Tuning a nanobody against a PH domain-containing protein

A site built largely from loops poses an awkward chemical problem: exposed backbone and charged side chains lie among nonpolar groups, and a binder must cover the greasy parts while compensating the polar ones for the water they lose. Here a 124-residue nanobody faced such a site on a PH domain-containing protein from Poales. Binding was never measured; every structure and outcome below was predicted by a model.

Target sequence: MDGYHHHHHHHGGSGGGGYVTPGYAPPGARYDGGLPPQPTVRIFCKANENYSLAVRDGHVVLATANPNDDYQHWIKDMRHSTSVKDEEGYPAFALINKVTGQALKHSLGQSHPVRAVPYNPQVLDESVLWTESRDVGHGFRCIRMVNNIYLNFDAFHGDKDHGGVHDGTSLVLWKWCEGDNQRWKIERTTWWRFYSDLSPSMACYYMYAAAAALPE

Starting nanobody: QVQLQESGGGLVQAGESLRLSCAASGGTSSINAMGWFRQAPGKEREFVASIWVLIGSTYAMDFVKGRFTISRDNSKNTLYLQMNSLKPEDTAVYYCAAMLISGDIRKPENYDYWGQGTQVTVSS

The predicted pose of the binder on its target:
């Protein structure tokens, strides 16, 4: 893949905030020494898509979906995806909370909560790396430990027999049981609202910056 | 220990620009985030913008988007705030801050080290 190697005089700027102007706008000015802004993702469970994965009071929970709550926004960090794959060959990624900068870390095992911990992307730490399975129905997938794909994201007691997902439902790891509470969708934040509010030069820069952030 | 030194403040007219700098020294390899806060007379300290140093992701409040740009020179451990289209309501003391332990990037109580501040005054 040939990255950008010519003519970069674009303005950089700061990434999005959590305030009153949803859909605005990555920064416009060129950055010395900083990485370009990246779009975020939000993470939903099939058991109840009215809730989205968040950090709350230091815990990883499902919270009432709110696209303006930046605690529900994650950076899908693919910088290790070419060098680290699971046993089925799927590329690894980290999930980093936009507000706290913390990565989702493998739990202590089945039934134990997934934790949010400090993240250093310059050090390869497989305990913060995950993969997505193949489609397990209607665009949903399992999110699994990179080094043990038999433990995957589970909305704790979120299955039909335990009353489903609610505000505050914990994220744990569990063996695959085919439950809707184990089927997940990672949705990219809609960039088109941001682009419609930018000047043409800033929109071009943002599209370039998004493309340049892909791992090699 | 981390030491932070701001510079670049001053008196300007509305519509003009300023560039603030914050040089970090000491144990800078332990810094997870660096950012800018401001405090106007009679108001509480207000989050402006910060960078997650290792990730490179930035976070800025909507009231400064399109006008202020945060950046960092990793080789010099220097944080910048380019402030364009300044308004009288931007008048404040601007503080550089560094966070060692991850937490909500917007909250001043999560920042462990603070500079002395630099005054920015925007006349109408």
């Amino acid at each position: 893949m040939d990255g950008y190697h010519h003519h970069h005089h674009h303005h950089g700027g700061s990434g999005g905030g959590g305030y009153v102007t949803p859909g605005y706008a990555p920064p416009g000015a060129r950055y010395d020494g900083g990485l370009p802004p990246q779009p975020t993702v939000r993470i939903f469970c099939k058991a109840n898509e009215n809730y989205s994965l968040a950090v709350r009071d230091g815990h990883v929970v499902l919270a009432t979906a709110n696209p303006n709550d930046d605690y529900q926004h994650w950076i899908k960090d693919m910088r290790h995806s070419t060098s680290v794959k699971d046993e089925e060959g799927y590329p690894a990624f980290a999930l980093i909370n936009k507000v706290t900068g913390q990565a989702l870390k493998h739990s202590l095992g089945q039934s134990h909560p997934v934790r949010a911990v400090p993240y250093n992307p310059q050090v390869l730490d497989e305990s913060v790396l995950w993969t997505e399975s193949r489609d397990v129905g209607h665009g949903f997938r399992c999110i699994r430990m990179v080094n043990n794909i038999y433990l995957n994201f589970d909305a704790f007691h979120g299955d039909k027999d335990h009353g489903g997902v609610h505000d505050g439902t914990s994220l744990v790891l569990w063996k695959w049981c085919e439950g809707d509470n184990q089927r997940w969708k990672i949705e990219r934040t809609t960039w088109w609202r941001f682009y419609s509010d930018l000047s043409p030069s800033m929109a071009c820069y943002y599209m370039y910056a998004a493309a340049a952030a892909l791992p090699e | 220990q981390v030491q932070l030194q701001e510079s670049g403040g001053g008196l300007v007219q509305a519509g003009e620009s300023l560039r603030l700098s914050c040089a970090a020294s000491g144990g800078t390899s332990s810094i997870n985030a660096m950012g800018w806060f401001r405090q106007a007379p009679g108001k509480e300290r207000e989050f402006v913008a910060s960078i997650w140093v290792l990730i490179g992701s930035t976070y800025a409040m909507d009231f400064v988007k399109g006008r202020f740009t945060i950046s960092r020179d990793n080789s010099k451990n220097t944080l910048y705030l380019q402030m364009n289209s300044l308004k009288p309501e931007d008048t404040a003391v601007y503080y550089c801050a560094a966070m060692l332990i991850s937490g909500d990037i917007r909250k001043p109580e999560n920042y462990d080290y603070w500079g002395q501040g630099t005054q920015v005054t925007v006349s109408s």

Numbering runs sequentially along each chain and follows no antibody scheme. Each mutant was made from the best design so far, the incumbent, and compared with it.

The first mutant was Y59H/G103H/I105L. In CDR2, Y59 hydrogen-bonded to target D70 and lay against target K98. In CDR3, G103 grazed target V99 and T100, while I105 paired its backbone with that of V99. The mutant was inferior by the score. It could not be placed reliably on the target, so its contacts were unknown, although the shorter histidine may have failed to reach D70.

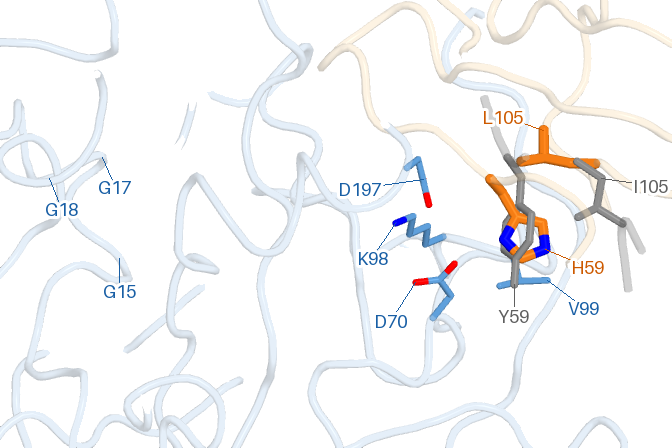
Y59H and I105L near target D70, K98 and V99, with old side chains gray, new ones orange and target residues blue. Only one of the repeated predictions is pictured each time, with dashes for its possible hydrogen bonds; the discussion ignores those that don't recur across predictions.

L54F/Y59E/R106Q changed the same tyrosine, along with CDR2's L54, which rested on target N120 and P121, and CDR3's R106, which brushed target Y71 and V99. This combination scored as far inferior and had no dependable binding geometry. Repulsion between the new glutamate and target D70 was one plausible cause.

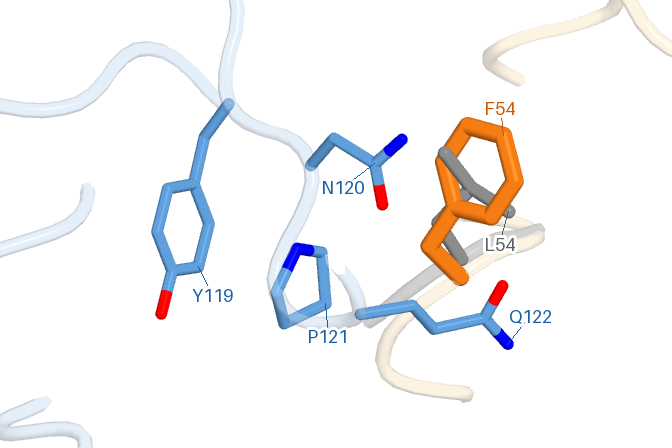
L54F overlaid on the incumbent's pose, beside target Y119, N120, P121 and Q122.

G103D alone replaced the glycine at the edge of target V99 and T100. By the score it was far inferior, and its placement was uncertain. Glycine permits backbone shapes that other residues resist, so the loop, in this sequence context, may have struggled to accommodate aspartate.

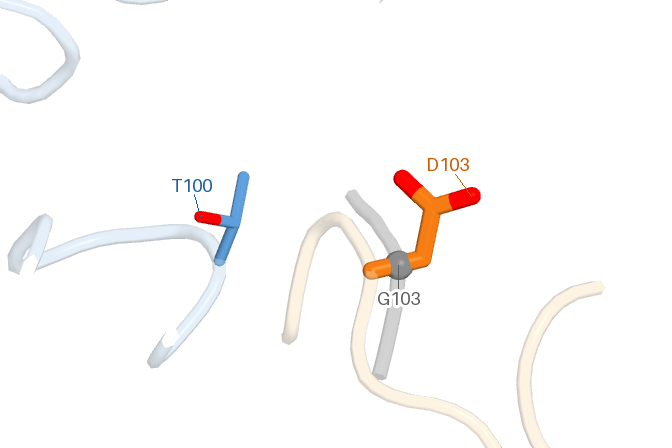
G103D beside target T100.

Y59D exchanged only the ring that lay across target D70 and K98. It proved far inferior, with no trustworthy complex. Aspartate probably gave up both the ring's packing and the hydroxyl's hydrogen bond, while bringing negative charge toward D70.

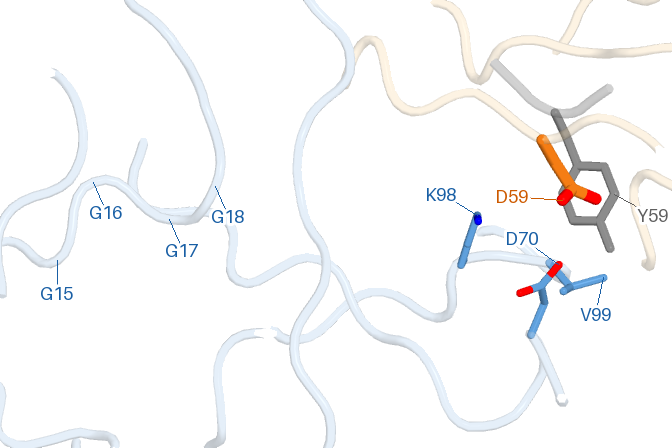
Y59D with target D70, K98 and V99.

L54Q/T58Q/D104T altered the leucine on target N120 and P121, a CDR2 threonine without a lasting contact, and the CDR3 aspartate that hydrogen-bonded to target Y71 and touched V99. The score rated it inferior, and no clear arrangement emerged. Losing either nonpolar packing or the bond to Y71 could have been responsible.

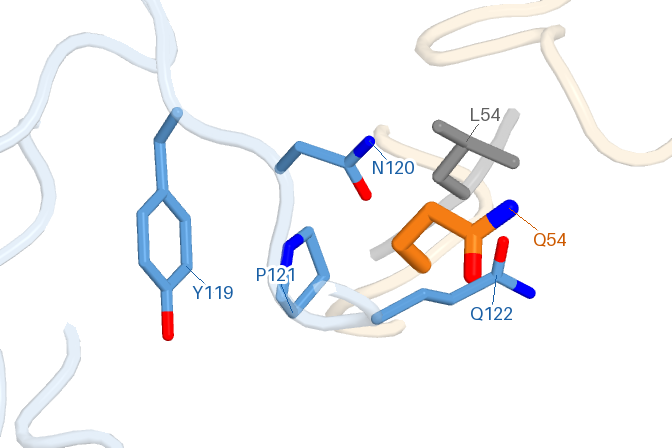
L54Q near target Y119 through Q122.

I55H replaced a CDR2 isoleucine nestled against target I75, I96 and Y119. The result was far inferior by the score. The model found no convincing fit, plausibly because a polar imidazole suited this hydrophobic patch poorly.

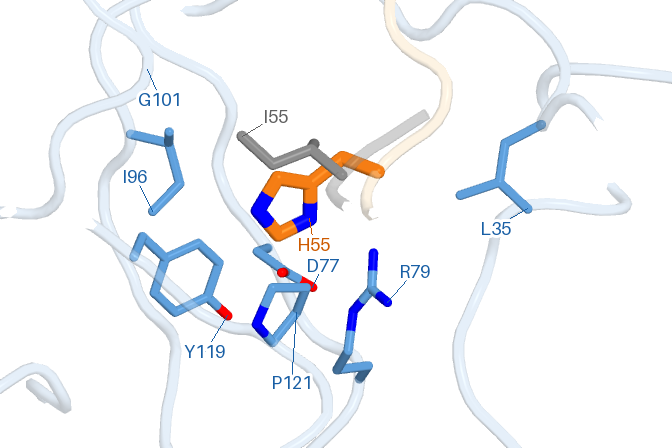
I55H overlaid on the incumbent's pose, among target R79, I96, Y119 and P121.

I105N changed the residue whose backbone bonded to that of target V99. It was far inferior, leaving the nanobody's position unresolved. Asparagine offers the same backbone groups, so that contact did not explain the loss; perhaps the branched isoleucine had helped shape the loop.

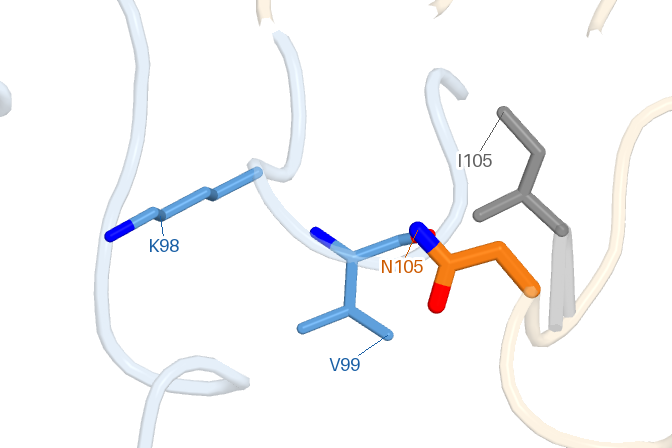
I105N beside target K98 and V99.

I101E put a charge at a CDR3 position with no persistent target contact. This mutant was superior by the score and became the incumbent. The nanobody shifted on the target, but the glutamate found no steady partner either. Any benefit was presumably indirect, perhaps through the loop's conformation.

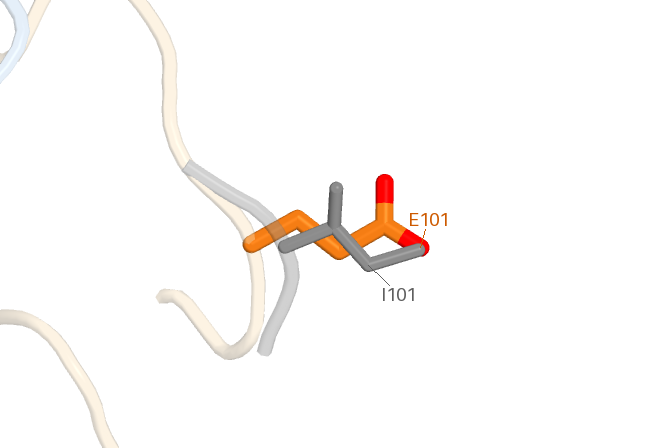
I101E, with no target residue close enough to draw.

L54F/L100T/G103D came next. L54 lay on target N120 and P121, CDR3's L100 had no regular partner, and G103 skimmed target V99 and T100. The trio scored as superior, and all three mutations were carried forward. As the complex readjusted, F54 extended its packing to target Q122, while binder S102 gained a backbone hydrogen bond to target Q102 and contact with target P118. Binder T100 remained unengaged and D103 marginal.

The broader ring may have helped, but no mutation could be credited separately. G103D had been very damaging alone, so its effect apparently depended on the surrounding sequence.

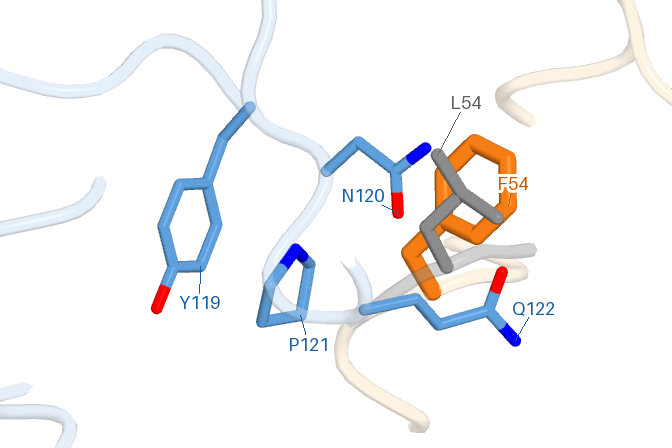
L54F with target Y119, N120, P121 and Q122.

N32S shortened a CDR1 residue that made no sustained contact with the target. By the score it was superior, making it the new incumbent. The serine also lacked a stable contact, but the nanobody moved. Binder F54 gained a backbone hydrogen bond to target R79, Y59 reached target V99, and E101 settled against target P118. In exchange, binder K65 lost a salt bridge to target D197, S102 left target P118, and D104 left target V99. The gain seemed to come from this rearrangement, though the contacts did not reveal how serine caused it.

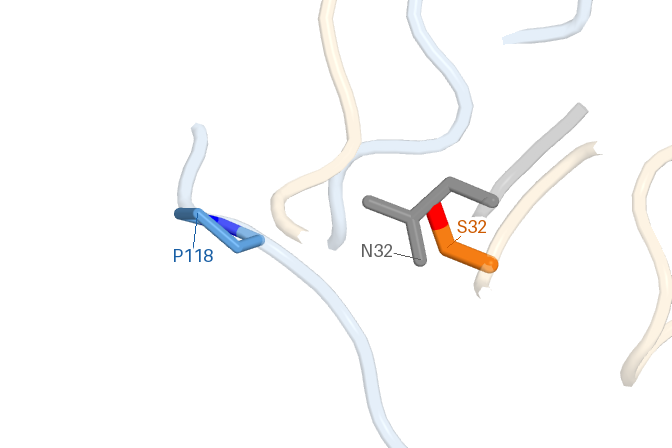
N32S with target P118.

K107R swapped one positive side chain for another at a CDR3 position lacking a consistent target partner. The score was essentially unchanged, and the incumbent stayed. Arginine found no partner either, which probably explained the indifference.

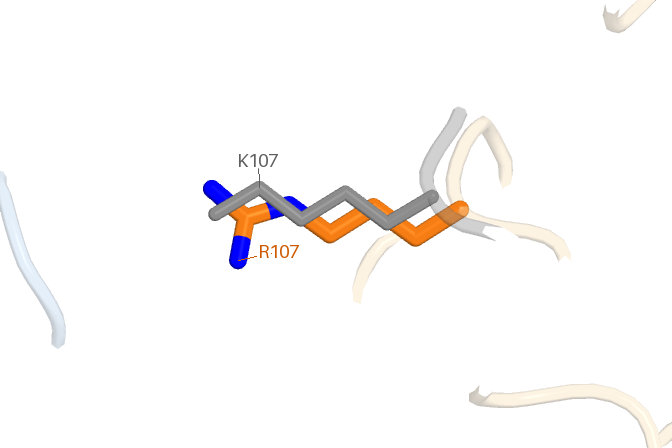
K107R, with no target residue within drawing range.

Y59G/S102D/D104T involved three hydrogen-bonding residues. Y59 bonded to target D70 and covered K98 and V99, S102 bonded to the backbone of target G101 and Y119, and D104 bonded to target Y71. The mutant was far inferior by the score and yielded no reliable complex. Any of the changes could have hurt: glycine removed the ring, aspartate lacked serine's donor hydroxyl, and threonine removed a carboxylate acceptor.

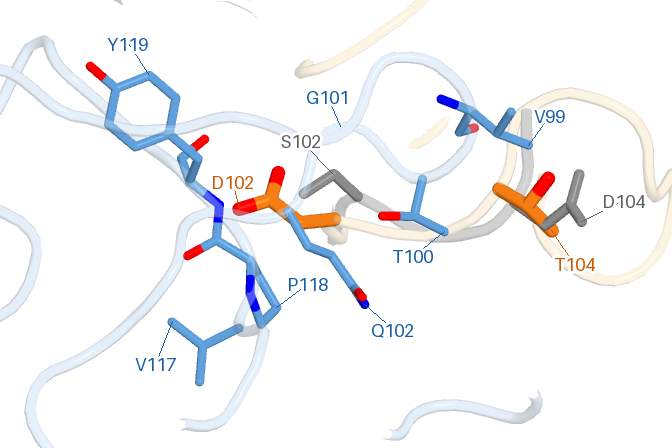
S102D and D104T overlaid on the incumbent's pose, near target V99, G101, Q102 and Y119.

D103N neutralized a residue now joined backbone to backbone with target T100. It scored about level and was not kept. That bond survived a shift in which binder Y59, E101 and R106 lost their packing against target V99, P118 and Y71, respectively. The charge at binder position 103 therefore appeared dispensable.

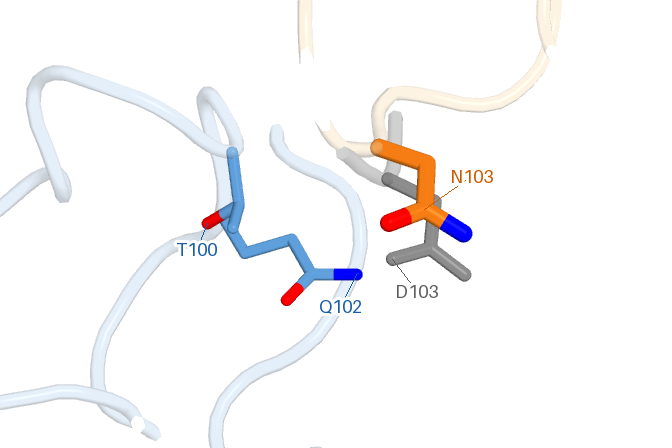
D103N beside target T100 and Q102.

F54Y/I55V/S102D altered the ring on target N120 through Q122, the isoleucine on target I75 and I96, and the serine bonded to target G101 and Y119. The score marked it far inferior, and its orientation was unsettled. Valine may have underfilled the hydrophobic patch, or aspartate may have repelled backbone carbonyls; the added tyrosine hydroxyl could not be excluded either.

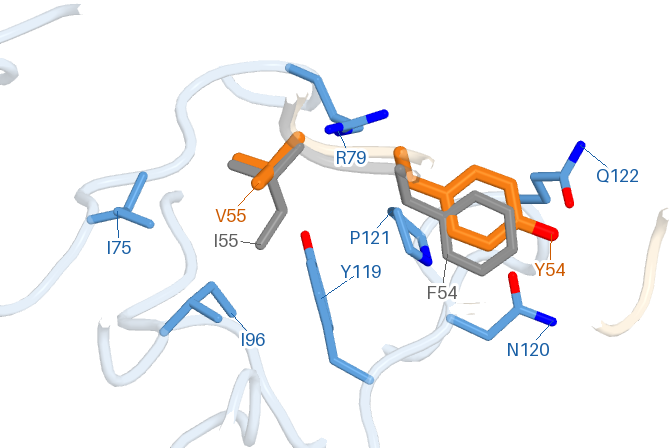
F54Y and I55V overlaid on the incumbent's pose, near target I75, I96 and N120 through Q122.

W52F/S57W/D104F spanned two loops. In CDR2, W52 hydrogen-bonded to the backbone of target K98 and leaned on target T100 and G101, while S57 only skirted target I75. In CDR3, D104 bonded to target Y71. This mutant was far inferior, with no credible placement. Crowding by the new tryptophan or loss of hydrogen bonds might have accounted for it.

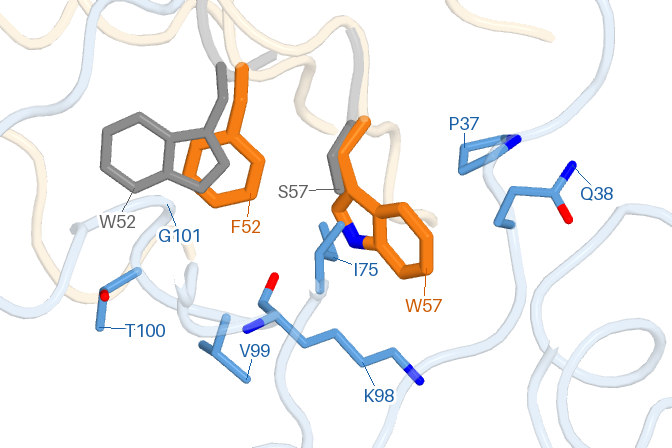
W52F and S57W near target I75 and K98 through G101.

W52F alone changed the ring bonded to target K98 and resting on target T100 and G101. It was comparable by the score, so the incumbent was retained. The hydrogen bond disappeared, but in a shifted complex the phenylalanine covered target V99, T100 and G101, and binder D104 gained packing against target Y71. Aromatic packing thus seemed sufficient here, pointing to S57W, D104F or the combination as the source of the preceding loss.

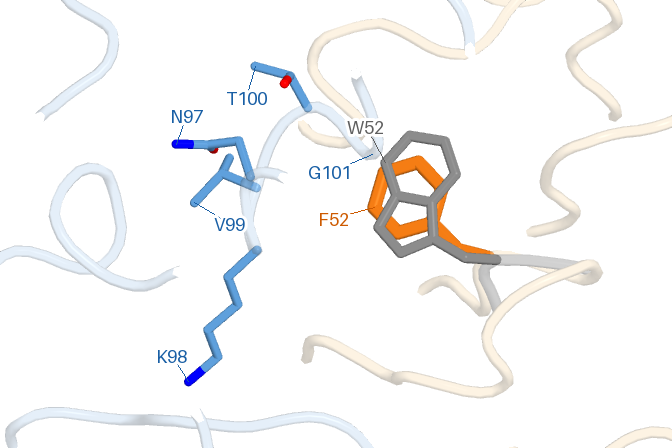
W52F beside target N97 through G101.

The best design overall was N32S/L54F/L100T/I101E/G103D, far superior to the start by the score and with a confidently predicted interface.

Final nanobody: QVQLQESGGGLVQAGESLRLSCAASGGTSSISAMGWFRQAPGKEREFVASIWVFIGSTYAMDFVKGRFTISRDNSKNTLYLQMNSLKPEDTAVYYCAAMTESDDIRKPENYDYWGQGTQVTVSS

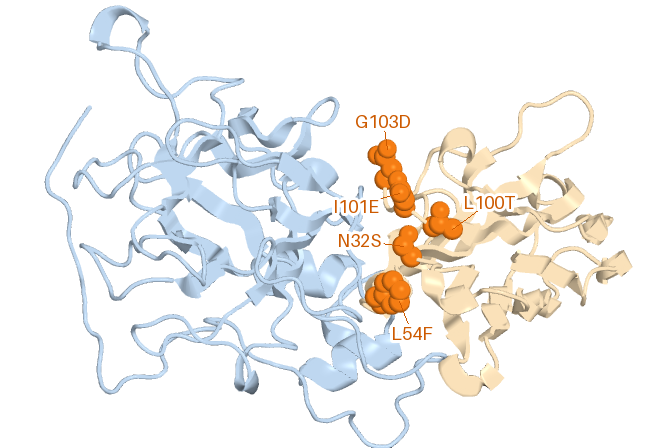
The whole final complex, with the target pale blue, the binder pale orange and side chains that differ from the start as orange spheres.

The predictions favored an interface carried by CDR2 and CDR3. In CDR2, they favored an aromatic ring at 52 over target T100 and G101, isoleucine at 55 against target I75 and I96, and tyrosine at 59 across target D70 and K98. Position 54 suited a nonpolar side chain on target N120 and P121, with phenylalanine also reaching Q122.

In CDR3, the favored design used the backbones of 103 and 105 to pair with target T100 and V99, a small serine at 102 to bond to target backbone, and D104 and R106 to bond to target Y71. Glutamate at 101 and serine at 32 in CDR1 apparently helped by changing how the nanobody sat.

For predicted binding, the clearest things to avoid were histidine at 55, an acid at 59 and asparagine at 105. Replacing S102 or D104 was disfavored only in combinations, and aspartate at 103 was acceptable only alongside other changes.